# Side chains at the interface of a CutC minibinder

Our target was the copper homeostasis protein CutC homolog from Secundilactobacillus.

Target sequence: MKFIEPLVNNYRQLTKAINDQTTRVTVAADGTTPSKGTIAEATLYAHEHELSLAILIRPRMGDASYSDPELKIMEADILAAQQLGADAIIVAALTPDHQLDTEAMANLIAAAGGMSITFGTAVDDLADSNQADALKWLADNGVERVLTHLTGKANTARLSRLNNIAQAANLQLVVLSDDDAQSSQLNEQLNLSYFLQEK

Starting minibinder sequence: SMKKERLEELMEILDKIEKYLIKNKIKNPELGKRLRKLMLKVVNAISRIEKVTDEDMEEIERLFKEVVELFEKVRQ

Folding the sequences together gives this model.
């Protein structure tokens, strides 16, 4: 069984990406947080179509080790998404030495209120030995999903290990995929069911 | 199998509950979390149906009753 969530980068793409099987859609701005206007109109559109809307919370491209002002930007953007009626966020924070930043994450989780929380692709930057403790902390603190981009053939073992850890922590593993062919291949070969798919 | 058929039925009902909440703009974080966690549990059970025990089914049915009960309270 394969579940596809579209990842779109503007309102026009959102209106073209929905089909009868779509239940959730994620809106970004090419790897960063979309504008408040985009969030507002995308939320209205999604809700009119009985869809849940997720928003990427990411102040810049690059690593997920953020300065204090960048963390404040993320908190403000989370609060704006909540006030505008979004249903979910994707967010992540790591320390400079590639550990889960539990202090930053606690503040970001608190800002999310009742929105569903997915930990973003920064999970791929954790050492394998650190993944189990990190995912357990995330689950214990109200995070529901983890997003990974470990889709290359060299990462098959890492992806399978991450999936086992997520299942043990009662977290949903979502795979960021480039297209339906990649989603189908990973579904068939690795029994992975949830995909955030670029549109 | 009878277990698989029941799990698929539960998934259909849970999906309808979720769509109802979205359509009617009902914001209840506790119900939302319970609903999504149960849907995940059901999907995982279907994917490993040969390992699903009667005790697993009993737990899923109990959680389902709790979700439905909370849903009925919320939509009143």
């Amino acid at each position: 069984m394969k579940f596809i969530e579209p990842l779109v980068n503007n309102y026009r793409q959102l209106t073209k990406a929905i089909n009868d099987q779509t239940t959730r859609v994620t809106v970004a701005a090419d790897g960063t947080t979309p504008s408040k206007g985009t969030i507002a109109e995308a939320t209205l559109y999604a809700h009119e179509h009985e869809l849940s809307l997720a928003i990427l919370i990411r102040p810049r491209m690059g690593d997920a080790s953020y300065s204090d002002p960048e963390l404040k930007i993320m908190e403000a953007d989370i609060l704006a998404a909540q006030q505008l009626g979004a249903d979910a966020i994707i967010v992540a924070a790591l320390t400079p030495d590639h550990q889960l930043d539990t202090e930053a994450m606690a503040n970001l989780i608190a800002a999310a209120g009742g929105m569903s929380i997915t930990f973003g692709t920064a999970v791929d930057d954790l050492a394998d030995s650190n993944q189990a403790d990190a995912l357990k902390w995330l689950a214990d603190n109200g995070v529901e999903r983890v997003l990974t981009h470990l889709t290359g053939k060299a990462n098959t073992a890492r992806l399978s290990r991450l999936n086992n850890i997520a299942q043990a922590a009662n977290l949903q593993l979502v795979v960021l995929s480039d297209d339906d062919a990649q989603s189908s291949q990973l579904n068939e070969q690795l029994n992975l069911s949830y995909f955030l798919q670029e549109k | 199998s009878m277990k698989k058929e029941r799990l698929e039925e539960l998934m259909e009902i849970l999906d309808k509950i979720e769509k109802y909440l979205i359509k009617n703009k009902i914001k209840n974080p506790e119900l939302g979390k319970r609903l999504r966690k149960l849907m995940l549990k059901v999907v995982n059970a279907i994917s490993r149906i040969e390992k699903v025990t009667d005790e697993d089914m009993e737990e899923i049915e109990r959680l389902f009753k709790e979700v439905v009960e909370l849903f009925e309270k919320v939509r009143q």

Nothing here was measured in an assay; the structures and all effects on binding were predicted by a model.

## From the target's Asp87 loop to its N-terminus

The first candidate put tyrosine in place of Lys27 and serine in place of Arg48, both in binder loops. It was predicted to be a worse binder than the starting design. Lys27 had formed a salt bridge with the target's Asp87 and a hydrogen bond to its Gly85 backbone, while Arg48 had hydrogen-bonded to target Gln167. The variant could not be placed reliably, so we can only infer that losing those links hurt. The starting design stayed.

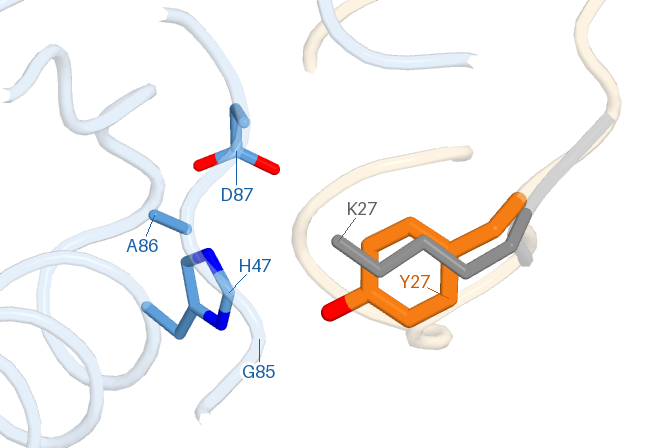
Tyrosine (orange) in place of binder Lys27 (gray), laid onto the earlier design's pose, with target His47, Gly85, Ala86 and Asp87 in blue. Only one of the repeated predictions is pictured each time, with dashes for its possible hydrogen bonds; the text follows the consensus of the predictions, so the two can differ.

Next came phenylalanine in place of Met11, in the binder's first helix, and valine in place of Pro29, in its second. Once these were introduced, the predicted interaction strengthened greatly. Met11 had lacked a steady partner, whereas Phe11 lay against the target's Met1 and Phe3, good hydrophobic company for an aromatic ring. Val29 met target Gly114 just as proline had. The ring offers the more visible explanation, but the changes arrived together, and both were carried forward.

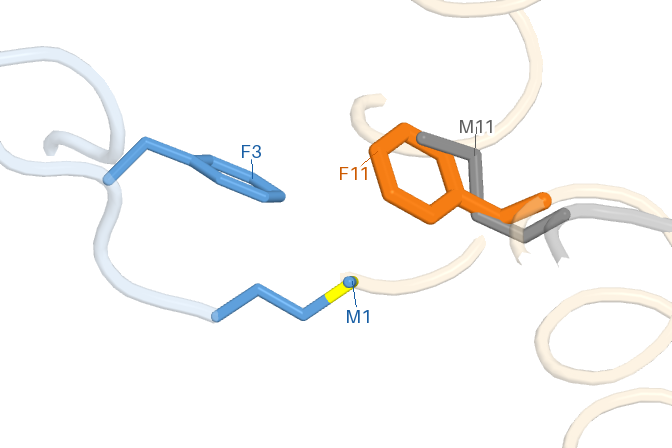
Phenylalanine in place of binder Met11, with target Met1 and Phe3.

The variant with phenylalanine in place of Val29 and valine in place of Leu40, both in the second helix, showed poorer predicted binding than the best design so far. Phe29 still met only target Gly114. Leu40 had reached the target's Leu171, Gln172 and Tyr194, but the shorter valine kept just Gln172. That lost reach may have outweighed new contacts elsewhere with target Glu50 and Gln167. Neither change was kept.

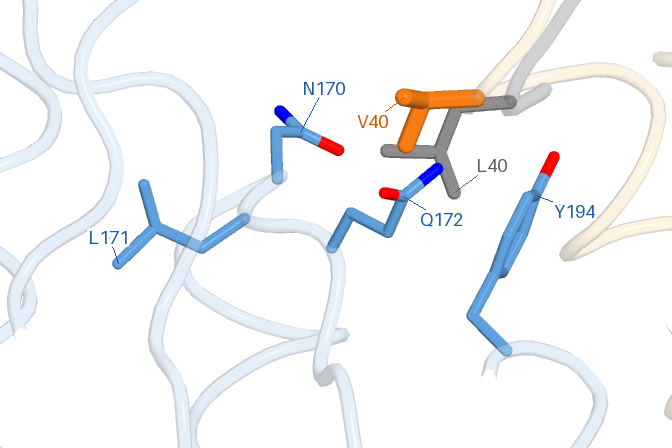
Valine in place of binder Leu40, with target Asn170, Leu171, Gln172 and Tyr194.

With tryptophan in place of Val43, a turn further along that helix, the candidate was predicted to be a far worse binder. Valine had nestled against the target's Phe3 and Tyr194, two aromatic residues on strands. No dependable arrangement emerged for the variant, plausibly because the bulky indole could not fit the same space. Valine stayed.

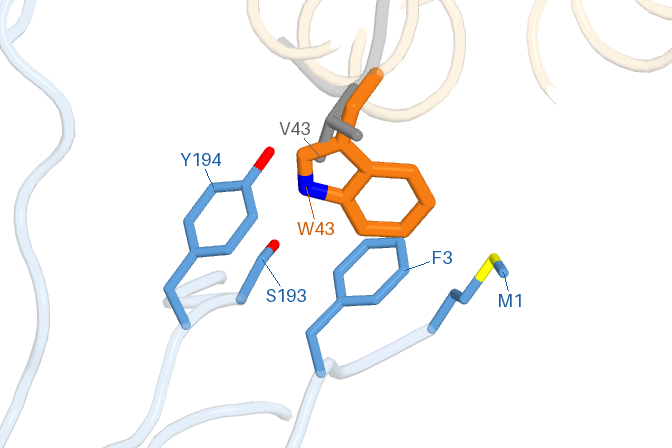
Tryptophan in place of binder Val43, with target Met1, Phe3, Ser193 and Tyr194.

Once asparagine was introduced in place of Ser47, at the end of the second helix, the modelled interaction strengthened. Serine had offered only a backbone hydrogen bond to target Asn191. Asparagine rested against that residue and hydrogen-bonded to the target's Ser193 and Met1 backbone, while binder Lys23 gained a salt bridge with target Glu50. The longer amide, both donor and acceptor, seemed well suited to bridging two target loops. This became the best design so far.

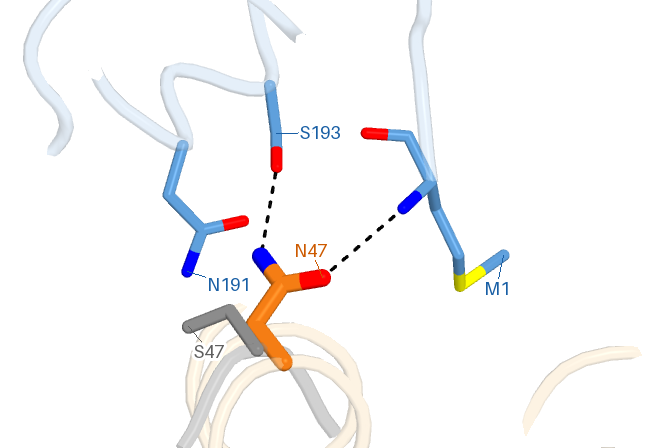
Asparagine in place of binder Ser47, with target Met1, Asn191 and Ser193.

## The binder's helices and connecting loops

The candidate with glycine in place of Lys25, in the first loop, and glutamate in place of Leu63, in the third helix, showed better predicted binding. Neither position held a steady contact with the target before or after, so the contacts do not explain the gain. Glycine can ease a tight turn, but that is only a guess here. Both changes were carried forward.

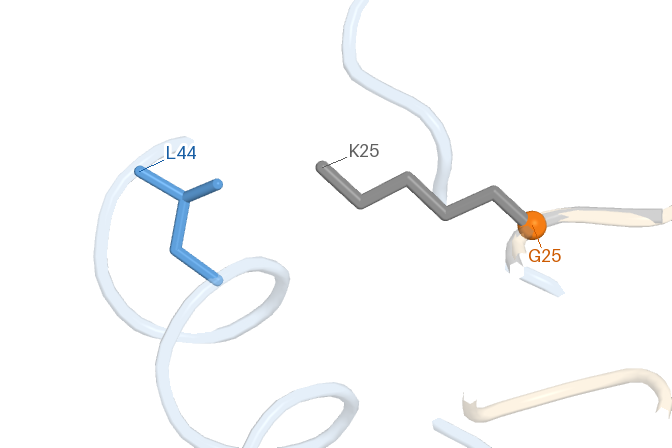
Glycine in place of binder Lys25, with target Leu44.

Back in the first helix, threonine in place of Phe11 gave what was computed to be a far worse binder than the best design so far. The ring had covered both Met1 and Phe3 of the target, and threonine reached only Met1. Because this change came alone, it pointed directly to the value of Phe11, probably as a large nonpolar surface spanning both residues. Phenylalanine was retained.

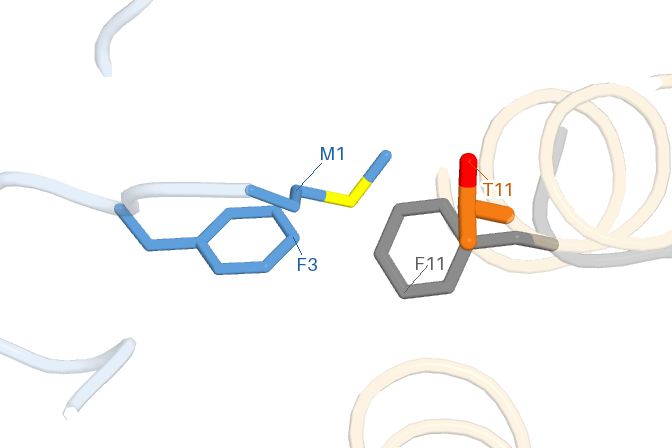
Threonine in place of binder Phe11, with target Met1 and Phe3.

Then came arginine in place of Lys23, in the first helix, and isoleucine in place of Leu40, in the second. With both introduced, the predicted interaction weakened. Lys23 had by now simply leaned on target Glu50, and arginine added a salt bridge. Ile40 kept target Gln172 but traded Tyr194 for Glu144. Binder Arg36 gained contacts, yet Val43 lost target Phe3 and Asn47 lost its bond to target Met1. As with valine earlier, branching close to the backbone may have suited position 40 poorly, though neither was tried alone. The pair was dropped.

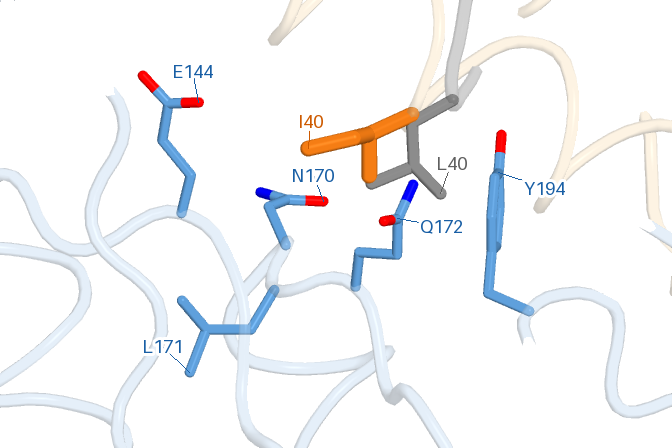
Isoleucine in place of binder Leu40, with target Glu144, Gln172 and Tyr194.

The variant with histidine in place of Arg36, in the second helix, and leucine in place of Arg48, in the following loop, showed much poorer predicted binding. Arg36 had formed a salt bridge with target Glu144, despite the like charge of target Arg24 nearby, and Arg48 had bonded to target Gln167. A shorter, mostly neutral histidine and a nonpolar leucine would hardly reproduce those links, but the modelled complex was too uncertain to tell. Both arginines stayed.

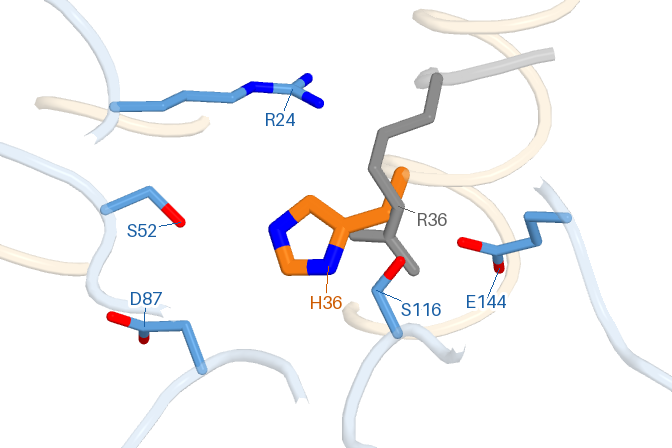
Histidine in place of binder Arg36, with target Arg24, Ser116 and Glu144.

With alanine in place of Val43 in the second helix, the candidate was expected to be a far worse binder. Valine had by this stage touched the target's Met1, Phe3 and Tyr194, and alanine kept only Tyr194. The binder's Phe11 and Ile46 also lost target Met1, although Arg36 settled against target Ser116 and Glu144. Taken with the tryptophan result, this suggested a space that needed filling but had little room to spare. Valine remained.

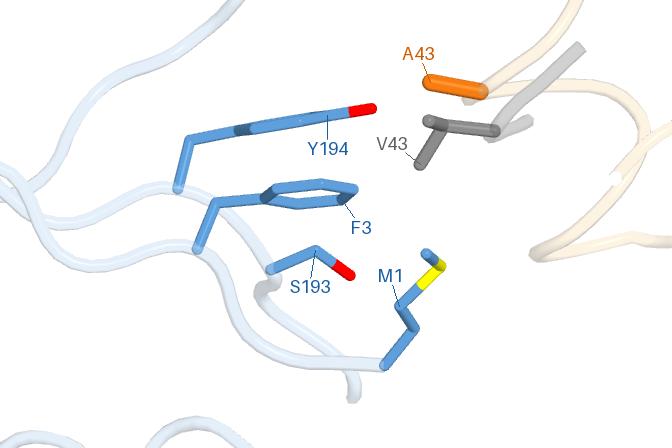
Alanine in place of binder Val43, with target Met1, Phe3, Ser193 and Tyr194.

When leucine went in place of Asn47 at the end of that helix, the computed interaction weakened. Asn47 had made hydrogen bonds with the target's Met1, Asn191 and Ser193. Leucine merely grazed them, and binder Phe11 lost its hold on target Met1. Since the two side chains are similar in size, the polar amide was probably what mattered, and asparagine was kept.

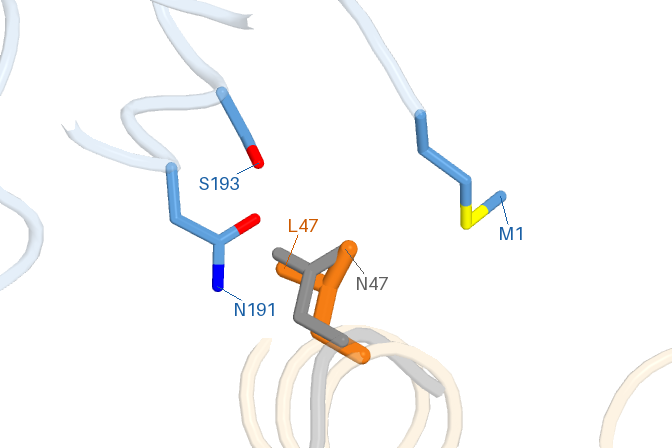
Leucine in place of binder Asn47, with target Met1, Asn191 and Ser193.

## Charged positions in and around the interface

The variant with glutamate in place of Lys16, in the first helix, showed essentially unchanged predicted binding. Neither side chain had a lasting contact with the target, which probably explains why even a charge reversal was tolerated. The best design so far kept its lysine.

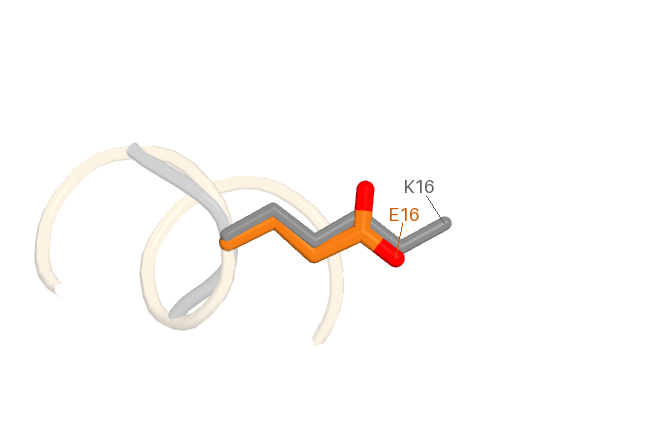
Glutamate in place of binder Lys16, with no target residue near enough to be drawn.

With arginine in place of Lys27 and tyrosine in place of Arg48, both in loops, the candidate was predicted to be about as good a binder as the best design so far. Arg27 preserved the links to target Asp87 and Gly85 and added a hydrogen bond to the target's Ala86 backbone. Tyr48 gave up the bond to target Gln167 and only brushed that area. A gain may have offset a loss, or both may have mattered little. Neither change was adopted.

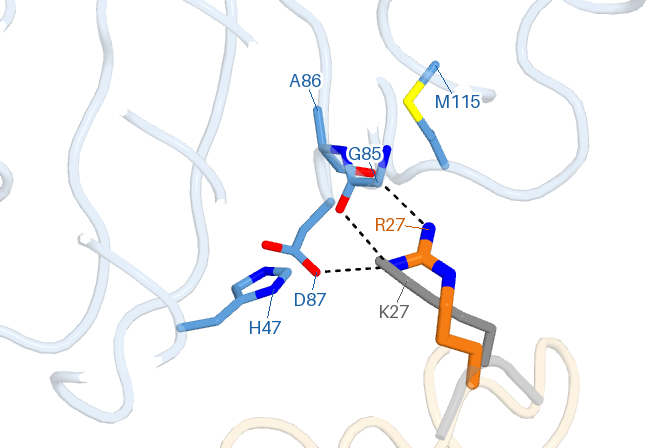
Arginine in place of binder Lys27, with target Gly85, Ala86 and Asp87.

Once glutamine stood in place of Lys19, in the first helix, and asparagine in place of Arg36, in the second, the predicted interaction weakened sharply. The binder shifted on the target. Position 19 exchanged its contact with target Glu50 for a hydrogen bond to Ser52, and Asn36 bonded to the backbone of target Glu144 and Asn170 where arginine had made a salt bridge. Binder Ile22 left the target's His47, Glu50 and Leu51 for Asp87. The new hydrogen bonds apparently could not repay the lost charge pairing and packing, and both changes were set aside.

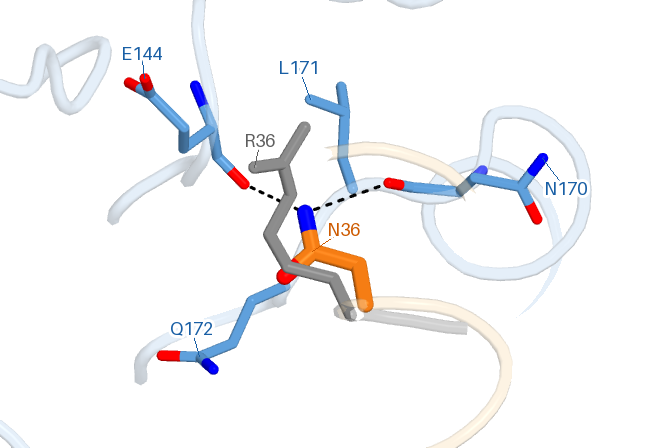
Asparagine in place of binder Arg36, the old binder laid onto the new pose, with target Glu144, Asn170, Leu171 and Gln172.

The variant with glutamine in place of Glu18, in the first helix, and lysine in place of Met39, in the second, showed far poorer modelled binding. Glu18 had only skimmed target Arg24, and Met39 target Tyr194. Such light contacts do not explain the result, and the variant's placement was unreliable. Both changes made the binder more positive, which might be unwelcome near the target's Arg24. Neither went forward.

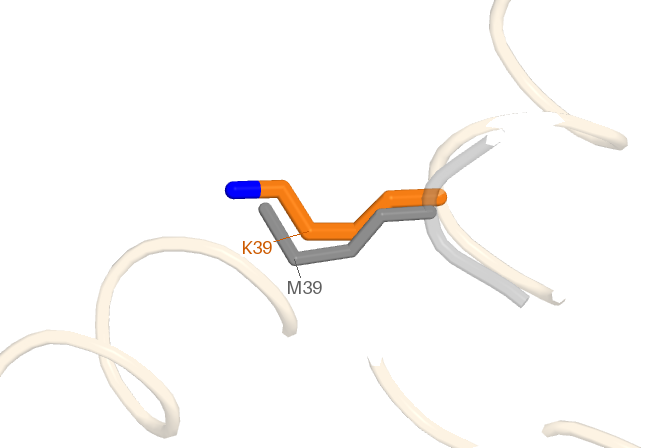
Lysine in place of binder Met39, with no target residue close enough to appear.

## Beside the target's Glu144, Met1 and Asp87

Arginine in place of Lys33, in the second helix, gave a candidate expected to bind about as well as the best design so far. Lysine had made glancing contact with target Glu144, and arginine did likewise with Gly142 and Glu144. The charge was conserved and no firm link formed, so there was presumably little to gain or lose. Lysine stayed.

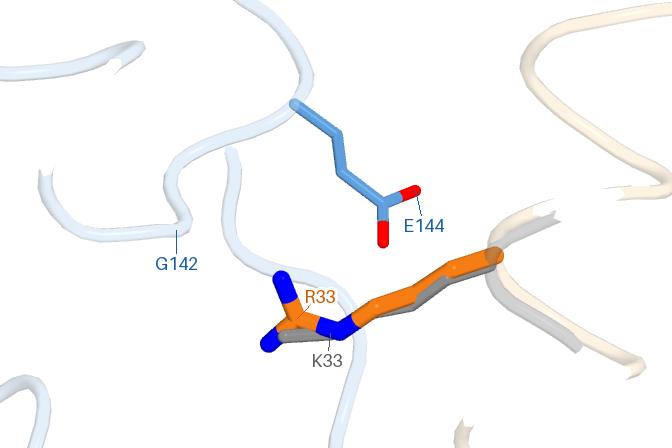
Arginine in place of binder Lys33, with target Gly142 and Glu144.

With glutamine introduced in place of Ile46, late in the second helix, the predicted interaction became much weaker. Isoleucine had pressed against target Met1, which glutamine scarcely reached. The binder's Phe11 also lost that methionine, and Asn47 lost its hydrogen bond to the methionine's backbone. The hydrophobic isoleucine thus appeared to hold target Met1 where its neighbours could use it, and it was retained.

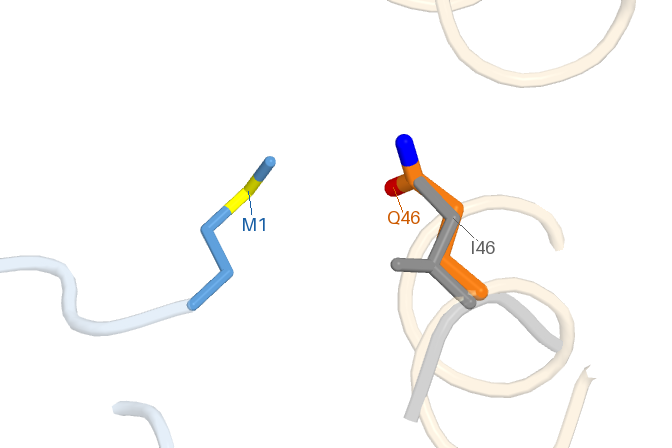
Glutamine in place of binder Ile46, with target Met1.

The candidate with aspartate in place of Glu18, in the first helix, and alanine in place of Lys27, in the following loop, showed far poorer computed binding. Asp18 lost the faint contact with target Arg24, and Ala27 kept neither the salt bridge to target Asp87 nor the bond to Gly85. Binder Lys19 and Ile22 also let go of target Glu50 and His47, respectively. Losing the lysine seemed the likelier cause, although Glu18 had been changed in another much weaker candidate too. Neither change was kept.

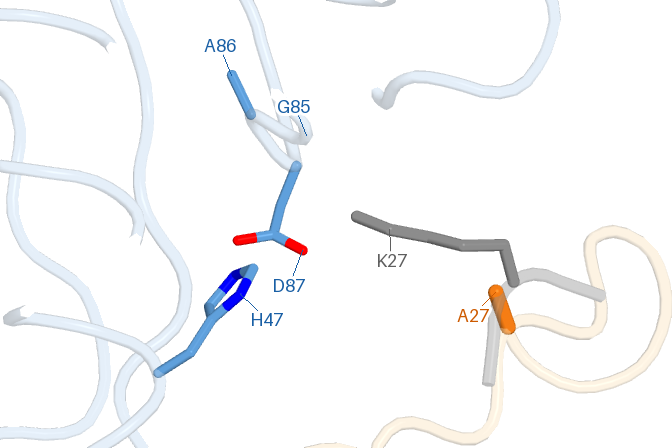
Alanine in place of binder Lys27, with target His47, Gly85, Ala86 and Asp87.

## The interface as a whole

The best design overall carried phenylalanine in place of Met11, glycine in place of Lys25, valine in place of Pro29, asparagine in place of Ser47 and glutamate in place of Leu63. It was predicted to bind far better than the start, and its interface was modelled with confidence.

Final sequence: SMKKERLEELFEILDKIEKYLIKNGIKNVELGKRLRKLMLKVVNAINRIEKVTDEDMEEIEREFKEVVELFEKVRQ

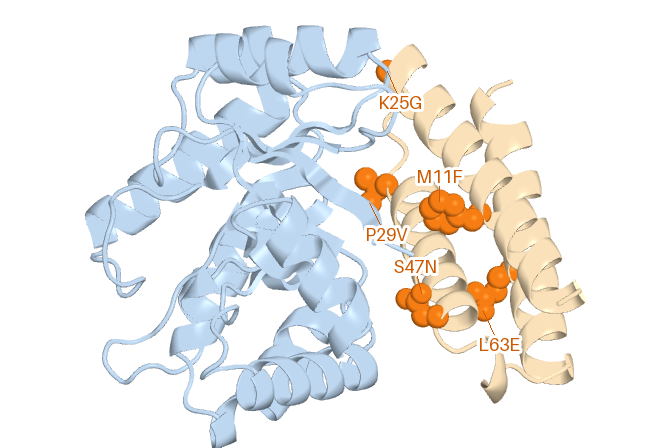
The whole final complex, with the target in pale blue, the binder in pale orange and side chains that differ from the start as orange spheres.

So what does this target want from a binder? The predictions favored a closely fitted hydrophobic cover for its Met1, Phe3 and Tyr194: an aromatic ring at binder position 11, a compact valine at 43 and a nonpolar isoleucine at 46. Beside these, they favored a hydrogen-bonding amide at 47. Each of those preferences was supported by a change made alone.

Less certainly, because the changes came in pairs, they favored leucine at binder position 40 to reach target Tyr194, and long positive side chains at 27 and 36 to meet target Asp87 and Glu144. Binder Ile22, lying against the target's His47 and Glu50 to Ser52, was never varied, while positions 16 and 33 tolerated the replacements tried.

What the predictions disfavored was a much larger or smaller side chain at binder position 43, a polar one at 11 or 46, a nonpolar one at 47, and any pair of changes that removed the positive charge at 27 or 36.